# Mutating an antibody Fv against a probable Fe(2+)-trafficking protein

The site on the probable Fe(2+)-trafficking protein of Pseudoalteromonas translucida posed a mixed chemical problem. Its loops and helices placed aromatic and aliphatic side chains among charged and polar groups, so a binder had to cover greasy surface without stranding hydrogen-bonding partners. However plausible, the structures and binding effects described here were computed, not measured.

Target sequence: MARTVFCQKLQKEAEGLGFQLYPGEIGEKIFNNISKEAWAQWQHKQTMLINEKHLNMMDPEHRSFLEQQMVGFLFENKEVEIEGYKPPEK

Starting Fv: VH: QITLKESGPTLVKPTQTLTLTCTFSGFSISLTDDIVSWIRQPPGKALEWLALIIGLFSTSNNPSLKSRLTVTKDTSKNQVVLTMTNMDPVDTATYYCARDDVLSDDEYWGQGTLVTVSS VL: DIQMTQSPSSLSTSVGDRVTITCRASQGNPYLLAWYQQKPGKAPKLLIYEASNLQSGVASRFSGSGSGTDFTFTISSLQPEDVATYFCQQRYGLRITFGQGTKLEIK

Predicted complex (target, then binder):
Amino acid sequence: MARTVFCQKLQKEAEGLGFQLYPGEIGEKIFNNISKEAWAQWQHKQTMLINEKHLNMMDPEHRSFLEQQMVGFLFENKEVEIEGYKPPEK
Amino acid sequence: QITLKESGPTLVKPTQTLTLTCTFSGFSISLTDDIVSWIRQPPGKALEWLALIIGLFSTSNNPSLKSRLTVTKDTSKNQVVLTMTNMDPVDTATYYCARDDVLSDDEYWGQGTLVTVSS
Amino acid sequence: DIQMTQSPSSLSTSVGDRVTITCRASQGNPYLLAWYQQKPGKAPKLLIYEASNLQSGVASRFSGSGSGTDFTFTISSLQPEDVATYFCQQRYGLRITFGQGTKLEIK
């Protein structure tokens, strides 16, 4: 039976990730609180952001920007949203 | 069809640096969050995980070997590269690369390449 | 780091028998355990992922169970083609750890 989490992005129980995919405390938070479905949505968004903004993944500032976008996208909740971020769509 | 192939020298001398390349066919490793791992197996012995790379720059090395290992991804060549410094005869093993797809449960292994470390 | 203790180290049994192999992790964690089959001269083949999920194309006689620190791999009815070495693997954080392996032979 696949592992389930209460997905904070989708606000429902859903299939969790099979592996921690991102390092550090934020990676642990993603593993415990984000579903495969929500992660797939972020991967699509990340690809669009890199292409549309011509991000260079060798540039630390660009990596930091993507991390901030990831946190906002995955954990965007009125009570727990990161200050200074707005959802990219309504 | 997705395949992985390890390539590099089959014989190295002690103290030399080993560089192995894992080449992917059938998909692009560019910006995906695939997990690519390097694993080795001395003849007749257990599997030992060496290192992994997720995305472009998120890496993790086996702590017993971490100062010797570097893993990089070359998206223009569709390759993942392992560098291992200061080779010793105890490092003689078959070296594998393996890839996991984060979103499916598919896993692919290369056929492996035997590296012998000898004077 | 997590240590994986796999037992038995070798096992010799008869065609049709039930085979059981165990893996114990030094720390309790969610289901991130996998089971691999490796035949001589071949790369390992994934059989079971996340402790109990059968990989696509793998025979239904293979199964896995367990949670926390104790995990079991079972072959319900041993077939001649199942002669191989079996490994458990745990993934935790950004680290991977293999068990030492169980060599399965037919009497």

Numbering runs sequentially along each chain, not by an antibody scheme. Binder residues carry VH or VL, and all others belong to the target.

The starting Fv, which served as the first lead, surrounded target Phe19 and Leu21 with side chains from both domains. CDR-H2 reached Met57 and Arg63, while CDR-L2 met the target's N-terminus.

## Round 1: VH I54L/F57Y/D105Y, VL E50W

VH I54L/F57Y/D105Y with VL E50W was predicted to weaken binding. The mutations removed the VH Asp105 carboxylate that had paired with Lys36 and altered side chains resting on Leu21 and Met57. No reliable pose emerged, leaving the cause unclear.

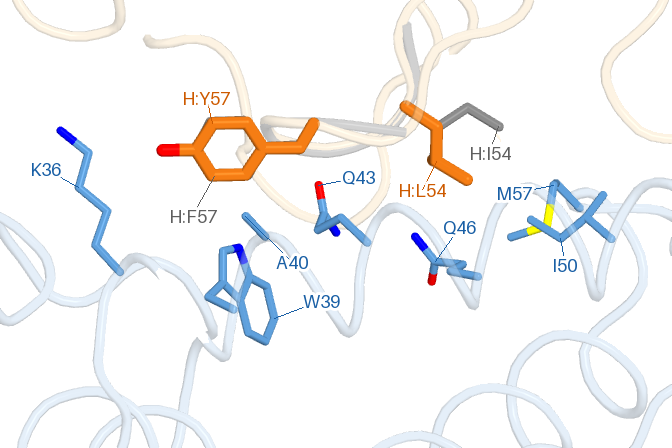
VH F57Y/I54L near target Trp39, Gln43, Ile50 and Met57, with the old binder laid onto the new pose, old side chains gray, new ones orange and target residues blue. Here and below, any dashes link polar atoms that lie close in one sampled model; the text goes by what most predictions agree on, which may be fewer bonds.

## Round 2: VH S58L, VL L32Y

VH S58L with VL L32Y was predicted to be tolerated, but was not kept. VH Leu58 gained packing on Tyr22, whereas VL Tyr32 gave up the leucine's fit against Gly18 and Phe31. Other contacts grew along the helices and thinned around Phe19 and Leu21, perhaps cancelling out.

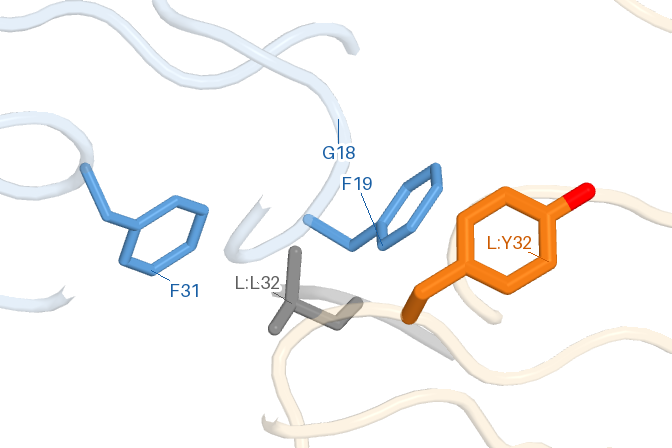
VL L32Y beside target Gly18, Phe19 and Phe31.

## Round 3: VH I35F, VL S52W

Pairing VH I35F with VL S52W was expected to hurt. VH Ile35 had rested on Phe19 and Leu21, while VL Ser52 only grazed Met1. A rigid ring may have crowded the Phe19 contact, but the variant could not be placed with confidence.

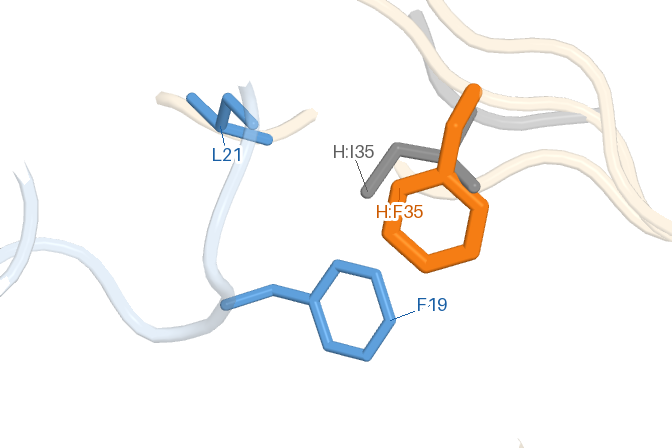
VH I35F beside target Phe19 and Leu21.

## Round 4: VH L31V/L52Y/V102M, VL L94F

Reduced affinity was expected from VH L31V/L52Y/V102M with VL L94F. Three aliphatic side chains around Phe19, Leu21 and Pro23 grew, and the one touching Ile50 shrank. Overfilling was a possible cause, although there was no dependable pose to confirm it.

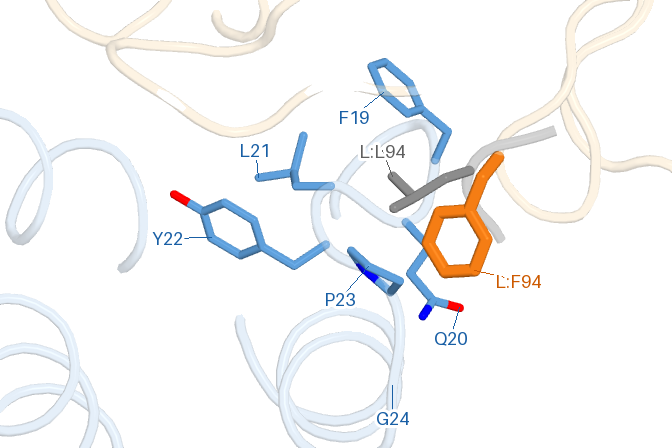
VL L94F along the target stretch from Phe19 to Gly24.

## Round 5: VH F57V, VL G93E

VH F57V with VL G93E left predicted binding about the same, and the starting Fv remained the current lead. VH Val57 kept Arg63 but lost Met57 and Met58, and VL Glu93 found no lasting partner. New CDR-H1 backbone hydrogen bonds to Gln43 and Thr47 may have compensated, even as the Lys36 salt bridge disappeared.

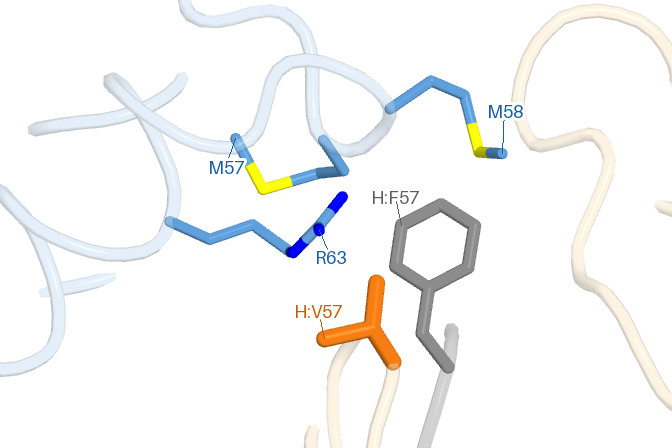
VH F57V near target Met57, Met58 and Arg63.

## Round 6: VH D33N, VL L94Q

VH D33N with VL L94Q was predicted to strengthen binding and became the current lead. VH Asn33 stayed against Gln43 and added a hydrogen bond to Trp39. VL Gln94 kept Pro23, exchanged packing on Leu21 for Gln20, and hydrogen-bonded to the Gln20 backbone. Amides can both donate and accept hydrogen bonds, which probably suited these spots, though neither mutation was tested alone.

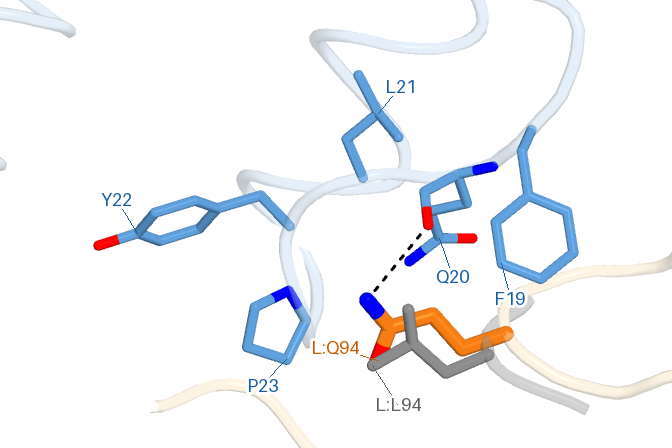
VL L94Q beside target Gln20, Leu21 and Pro23.

## Round 7: VH I54L, VL N29M/R91F/I96W

VH I54L with VL N29M/R91F/I96W was predicted to be severely damaging. VH Ile54, VL Arg91 and VL Ile96 had all pressed against Phe19. Reshaping them together may have spoiled the fit around that ring, but the new pose was too uncertain to interpret.

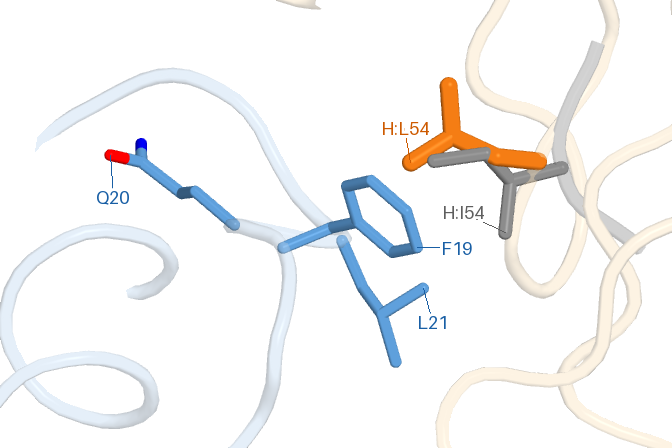
VH I54L near target Phe19, Gln20 and Leu21.

## Round 8: VH L56F, VL Q94I

Together, VH L56F and VL Q94I were expected to reduce affinity. VH Phe56 kept Met57 and added Met58. VL Ile94 lay against Tyr22 and Pro23 but lost both the packing and the hydrogen bond at Gln20, and VL Leu32 left Gly18. Those losses may have outweighed the new CDR-H2 contacts.

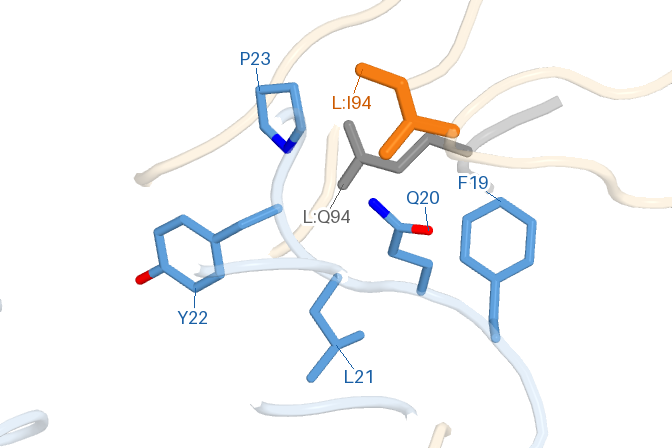
VL Q94I beside target Gln20, Tyr22 and Pro23.

## Round 9: VH L31T, VL I96W

VH L31T with VL I96W was expected neither to help nor to hurt. VH position 31 had no stable contact before or after, and VL Trp96 met Phe19 as isoleucine had. This suggested that the tryptophan alone did not account for round 7.

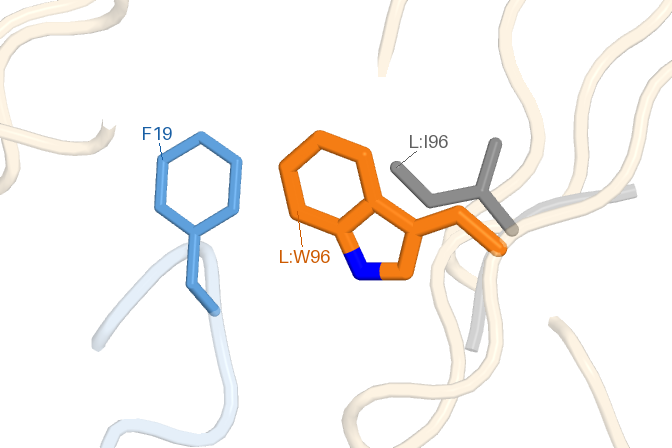
VL I96W next to target Phe19.

## Round 10: VH I54S/L103E, VL L32W/S52M

VH I54S/L103E with VL L32W/S52M was predicted to be tolerated, without displacing the current lead. VH Ser54 and VH Glu103 gained hydrogen bonds to the backbones of Leu21 and Ala40, respectively. In apparent exchange, VH Ser54 lost Phe19, VL Trp32 lost Phe31, and VL Met52 replaced a hydrogen bond to Met1 with packing.

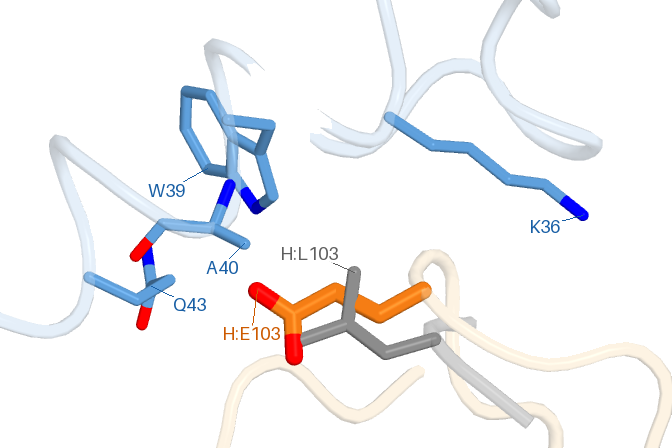
VH L103E among target Lys36, Trp39, Ala40 and Gln43.

## Round 11: VH L56F/F57Y/S58I/V102A

VH L56F/F57Y/S58I/V102A was expected to enhance affinity, and all four mutations were carried forward. VH Tyr57 stayed on Arg63 and used its hydroxyl to reach Glu67. VH Ile58 covered Tyr22 and Pro23, a loop that serine had only brushed. VH Phe56 and VH Ala102 preserved contact with Met57 and Leu21. The added hydrogen bond and nonpolar cover were both plausible contributors.

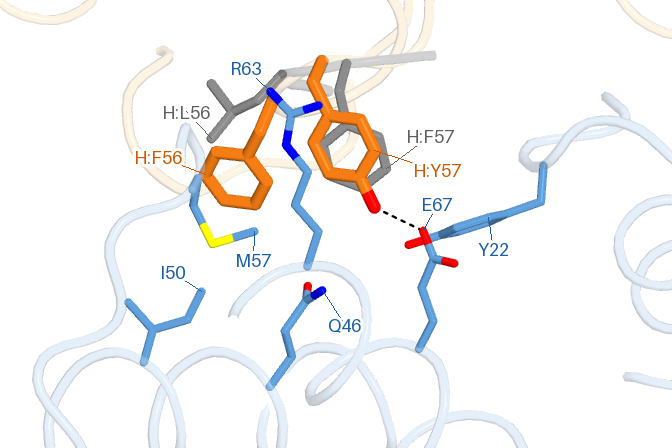
VH F57Y/L56F near target Ile50, Met57, Arg63 and Glu67.

## Round 12: VH L31S, VL E50Q

Little change in affinity was expected from VH L31S with VL E50Q, and neither was kept. VH Ser31 only skimmed Gln43. VL Gln50 made the same hydrogen bond to the Arg3 backbone as glutamate, so that contact apparently needed no charge.

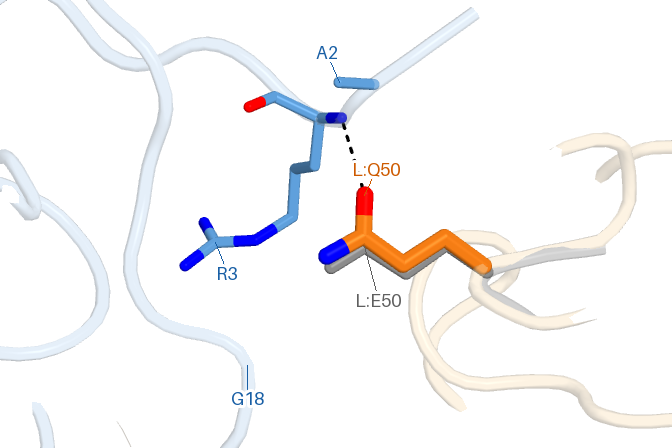
VL E50Q near target Ala2, Arg3 and Gly18.

## Round 13: VH F56L/Y57F/A102V, VL Q94V

VH F56L/Y57F/A102V with VL Q94V was predicted to be tolerated, leaving the current lead in place. Hydrogen bonds to Glu67 and the Leu21 backbone vanished, but packing at the mutated positions survived. Because VH Ile58 was the only round 11 mutation remaining, the result hinted at its value, although the simultaneous VL mutation prevented a clean test.

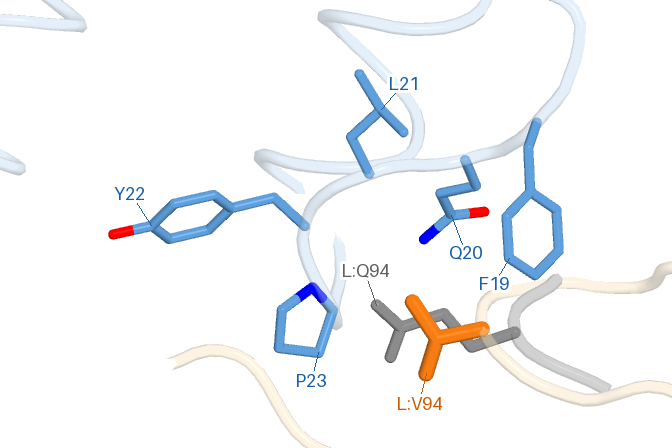
VL Q94V beside target Gln20, Leu21 and Pro23.

## Round 14: VH L31A, VL N53L

VH L31A with VL N53L was predicted to be slightly advantageous and became the current lead. VL Leu53 settled against Met1 and Ala2, which asparagine had scarcely reached. VH position 31 still lacked a steady partner, making the nonpolar contact at the N-terminus the likelier, though unproven, explanation.

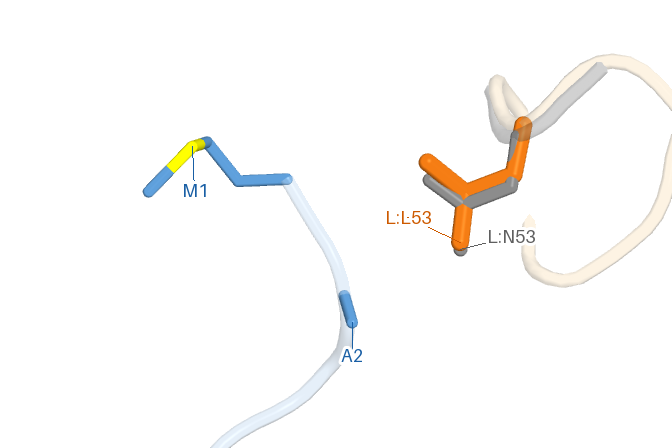
VL N53L beside target Met1 and Ala2.

## Round 15: VH L103W, VL G93S

VH L103W with VL G93S was predicted to weaken binding greatly. VH Trp103 kept the leucine's contacts with Lys36, Trp39 and Ala40 and added Gln43, while VL Ser93 hardly engaged. Elsewhere, Ile50 packing and hydrogen bonds to Glu67 and Gln20 were lost. The larger ring or the loss of a flexible glycine may have shifted the fit.

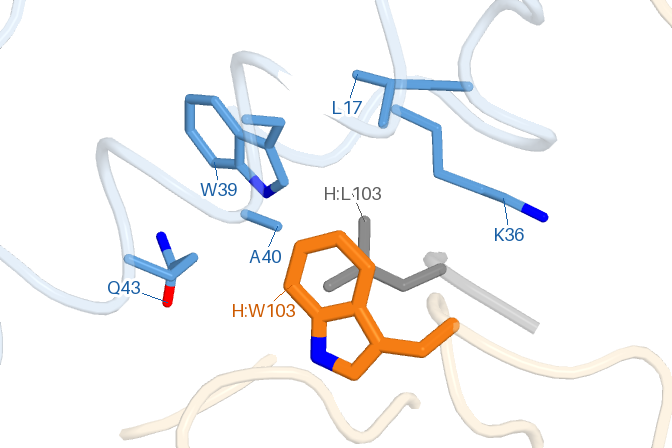
VH L103W among target Lys36, Trp39, Ala40 and Gln43.

## Round 16: VH F56L, VL R91Y

VH F56L with VL R91Y was expected to hurt slightly. VL Tyr91 kept Phe19 and gained a hydrogen bond to the Gln20 backbone. However, VH Leu52 and VH Ile54 came away from Phe19, and VH Leu56 fell short of Ile50, possibly costing more than the new bond returned.

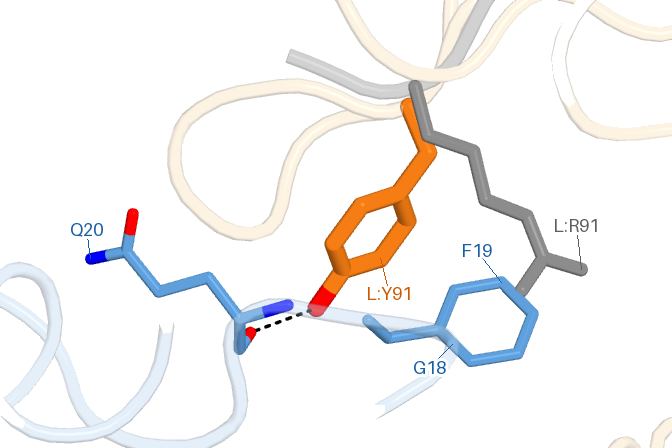
VL R91Y beside target Gly18, Phe19 and Gln20.

## Round 17: VH I35M/I54Y/Y57D, VL R91P

Sharply reduced affinity was expected for VH I35M/I54Y/Y57D with VL R91P. VH Asp57 traded the Glu67 hydrogen bond for a salt bridge to Arg63, and VH Tyr54 hydrogen-bonded to Trp39. Meanwhile, VH positions 52 and 54 and VL positions 91 and 96 all lost Phe19. New CDR-H3 contacts with that ring apparently could not replace them.

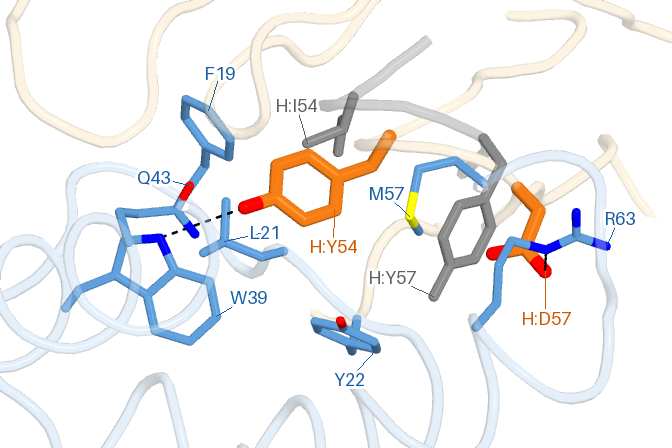
VH I54Y/Y57D near target Phe19, Leu21, Trp39 and Arg63.

## Round 18: VH I58W, VL L32V

VH I58W with VL L32V was predicted to be highly damaging. VH Trp58 touched Tyr22 and Pro23 as isoleucine had, while the shorter VL Val32 lost Phe31. Contact with Trp39 and hydrogen bonds to Glu67 and Leu21 also dropped away, suggesting a disturbance beyond the mutated sites.

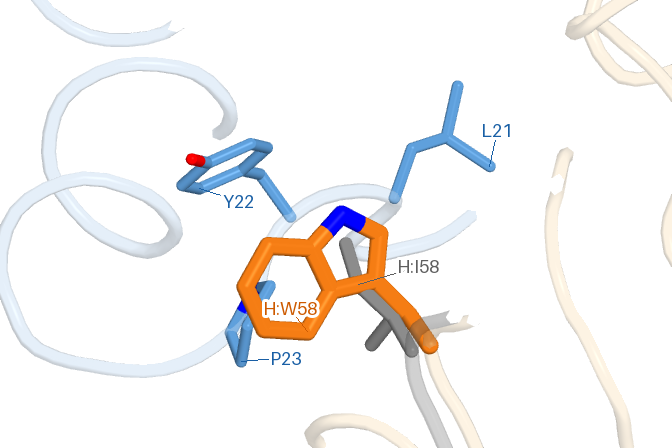
VH I58W beside target Leu21, Tyr22 and Pro23.

## Round 19: VH I58Y, VL Y31I

Weaker binding was predicted for VH I58Y with VL Y31I. VH Tyr58 kept Pro23 but lost Tyr22, and VL Ile31 gave up the tyrosine's contact with Arg3. The Glu67 bond and Trp39 packing disappeared again, consistent with a ring at VH position 58 displacing other contacts, although both such variants also carried a VL mutation.

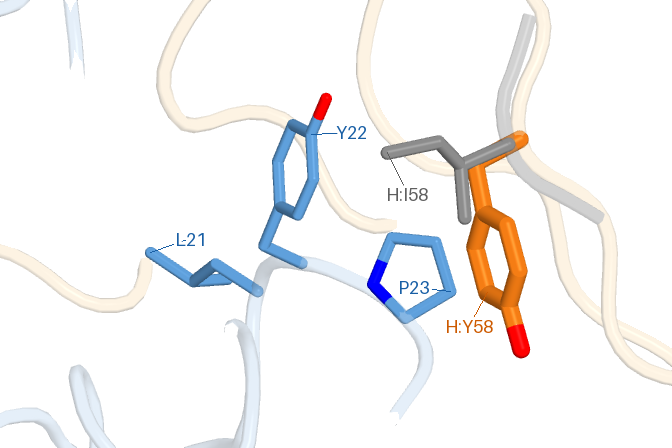
VH I58Y beside target Leu21, Tyr22 and Pro23.

## VH L31A/D33N/L56F/F57Y/S58I/V102A, VL N53L/L94Q

The best design overall combined the mutations of rounds 6, 11 and 14. It was predicted to bind far more strongly than the starting Fv, with a confidently modelled interface.

Final Fv: VH: QITLKESGPTLVKPTQTLTLTCTFSGFSISATNDIVSWIRQPPGKALEWLALIIGFYITSNNPSLKSRLTVTKDTSKNQVVLTMTNMDPVDTATYYCARDDALSDDEYWGQGTLVTVSS VL: DIQMTQSPSSLSTSVGDRVTITCRASQGNPYLLAWYQQKPGKAPKLLIYEASLLQSGVASRFSGSGSGTDFTFTISSLQPEDVATYFCQQRYGQRITFGQGTKLEIK

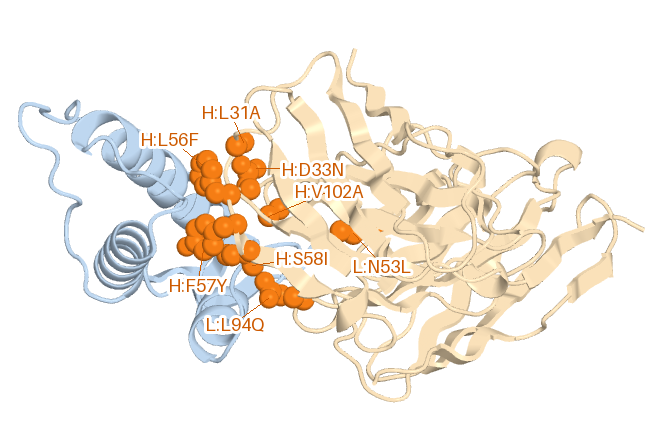
The whole final complex, with the target pale blue, the binder pale orange and side chains that differ from the start as orange spheres.

## What the predictions favored

The predictions favored a close, largely aliphatic enclosure of target Phe19 and Leu21, formed by VH Ile35, VH Leu52, VH Ile54, VH Ala102, VL Arg91 and VL Ile96. Around it, they favored medium-sized nonpolar side chains: VH Ile58 on Tyr22 and Pro23, VH Leu103 on the helix bearing Trp39, VL Leu32 on Gly18 and Phe31, and, more modestly, VL Leu53 on the N-terminus. VH Phe56 covered Ile50 and Met57.

Neutral polar groups supplied most of the hydrogen bonds, with VL Gln94 reaching the backbone of Gln20 and Leu21, VH Tyr57 reaching Glu67, and VH Thr32 reaching Gln43. The first two could be replaced without predicted loss in a variant that preserved their packing. VH position 31 appeared permissive.

The combinations to avoid were those that remodelled several neighbors of Phe19 at once or put aromatic rings at VH positions 35, 58 or 103, although none of those rings was tested alone. An extra contact or salt bridge was no assurance of stronger predicted binding when established packing was lost elsewhere.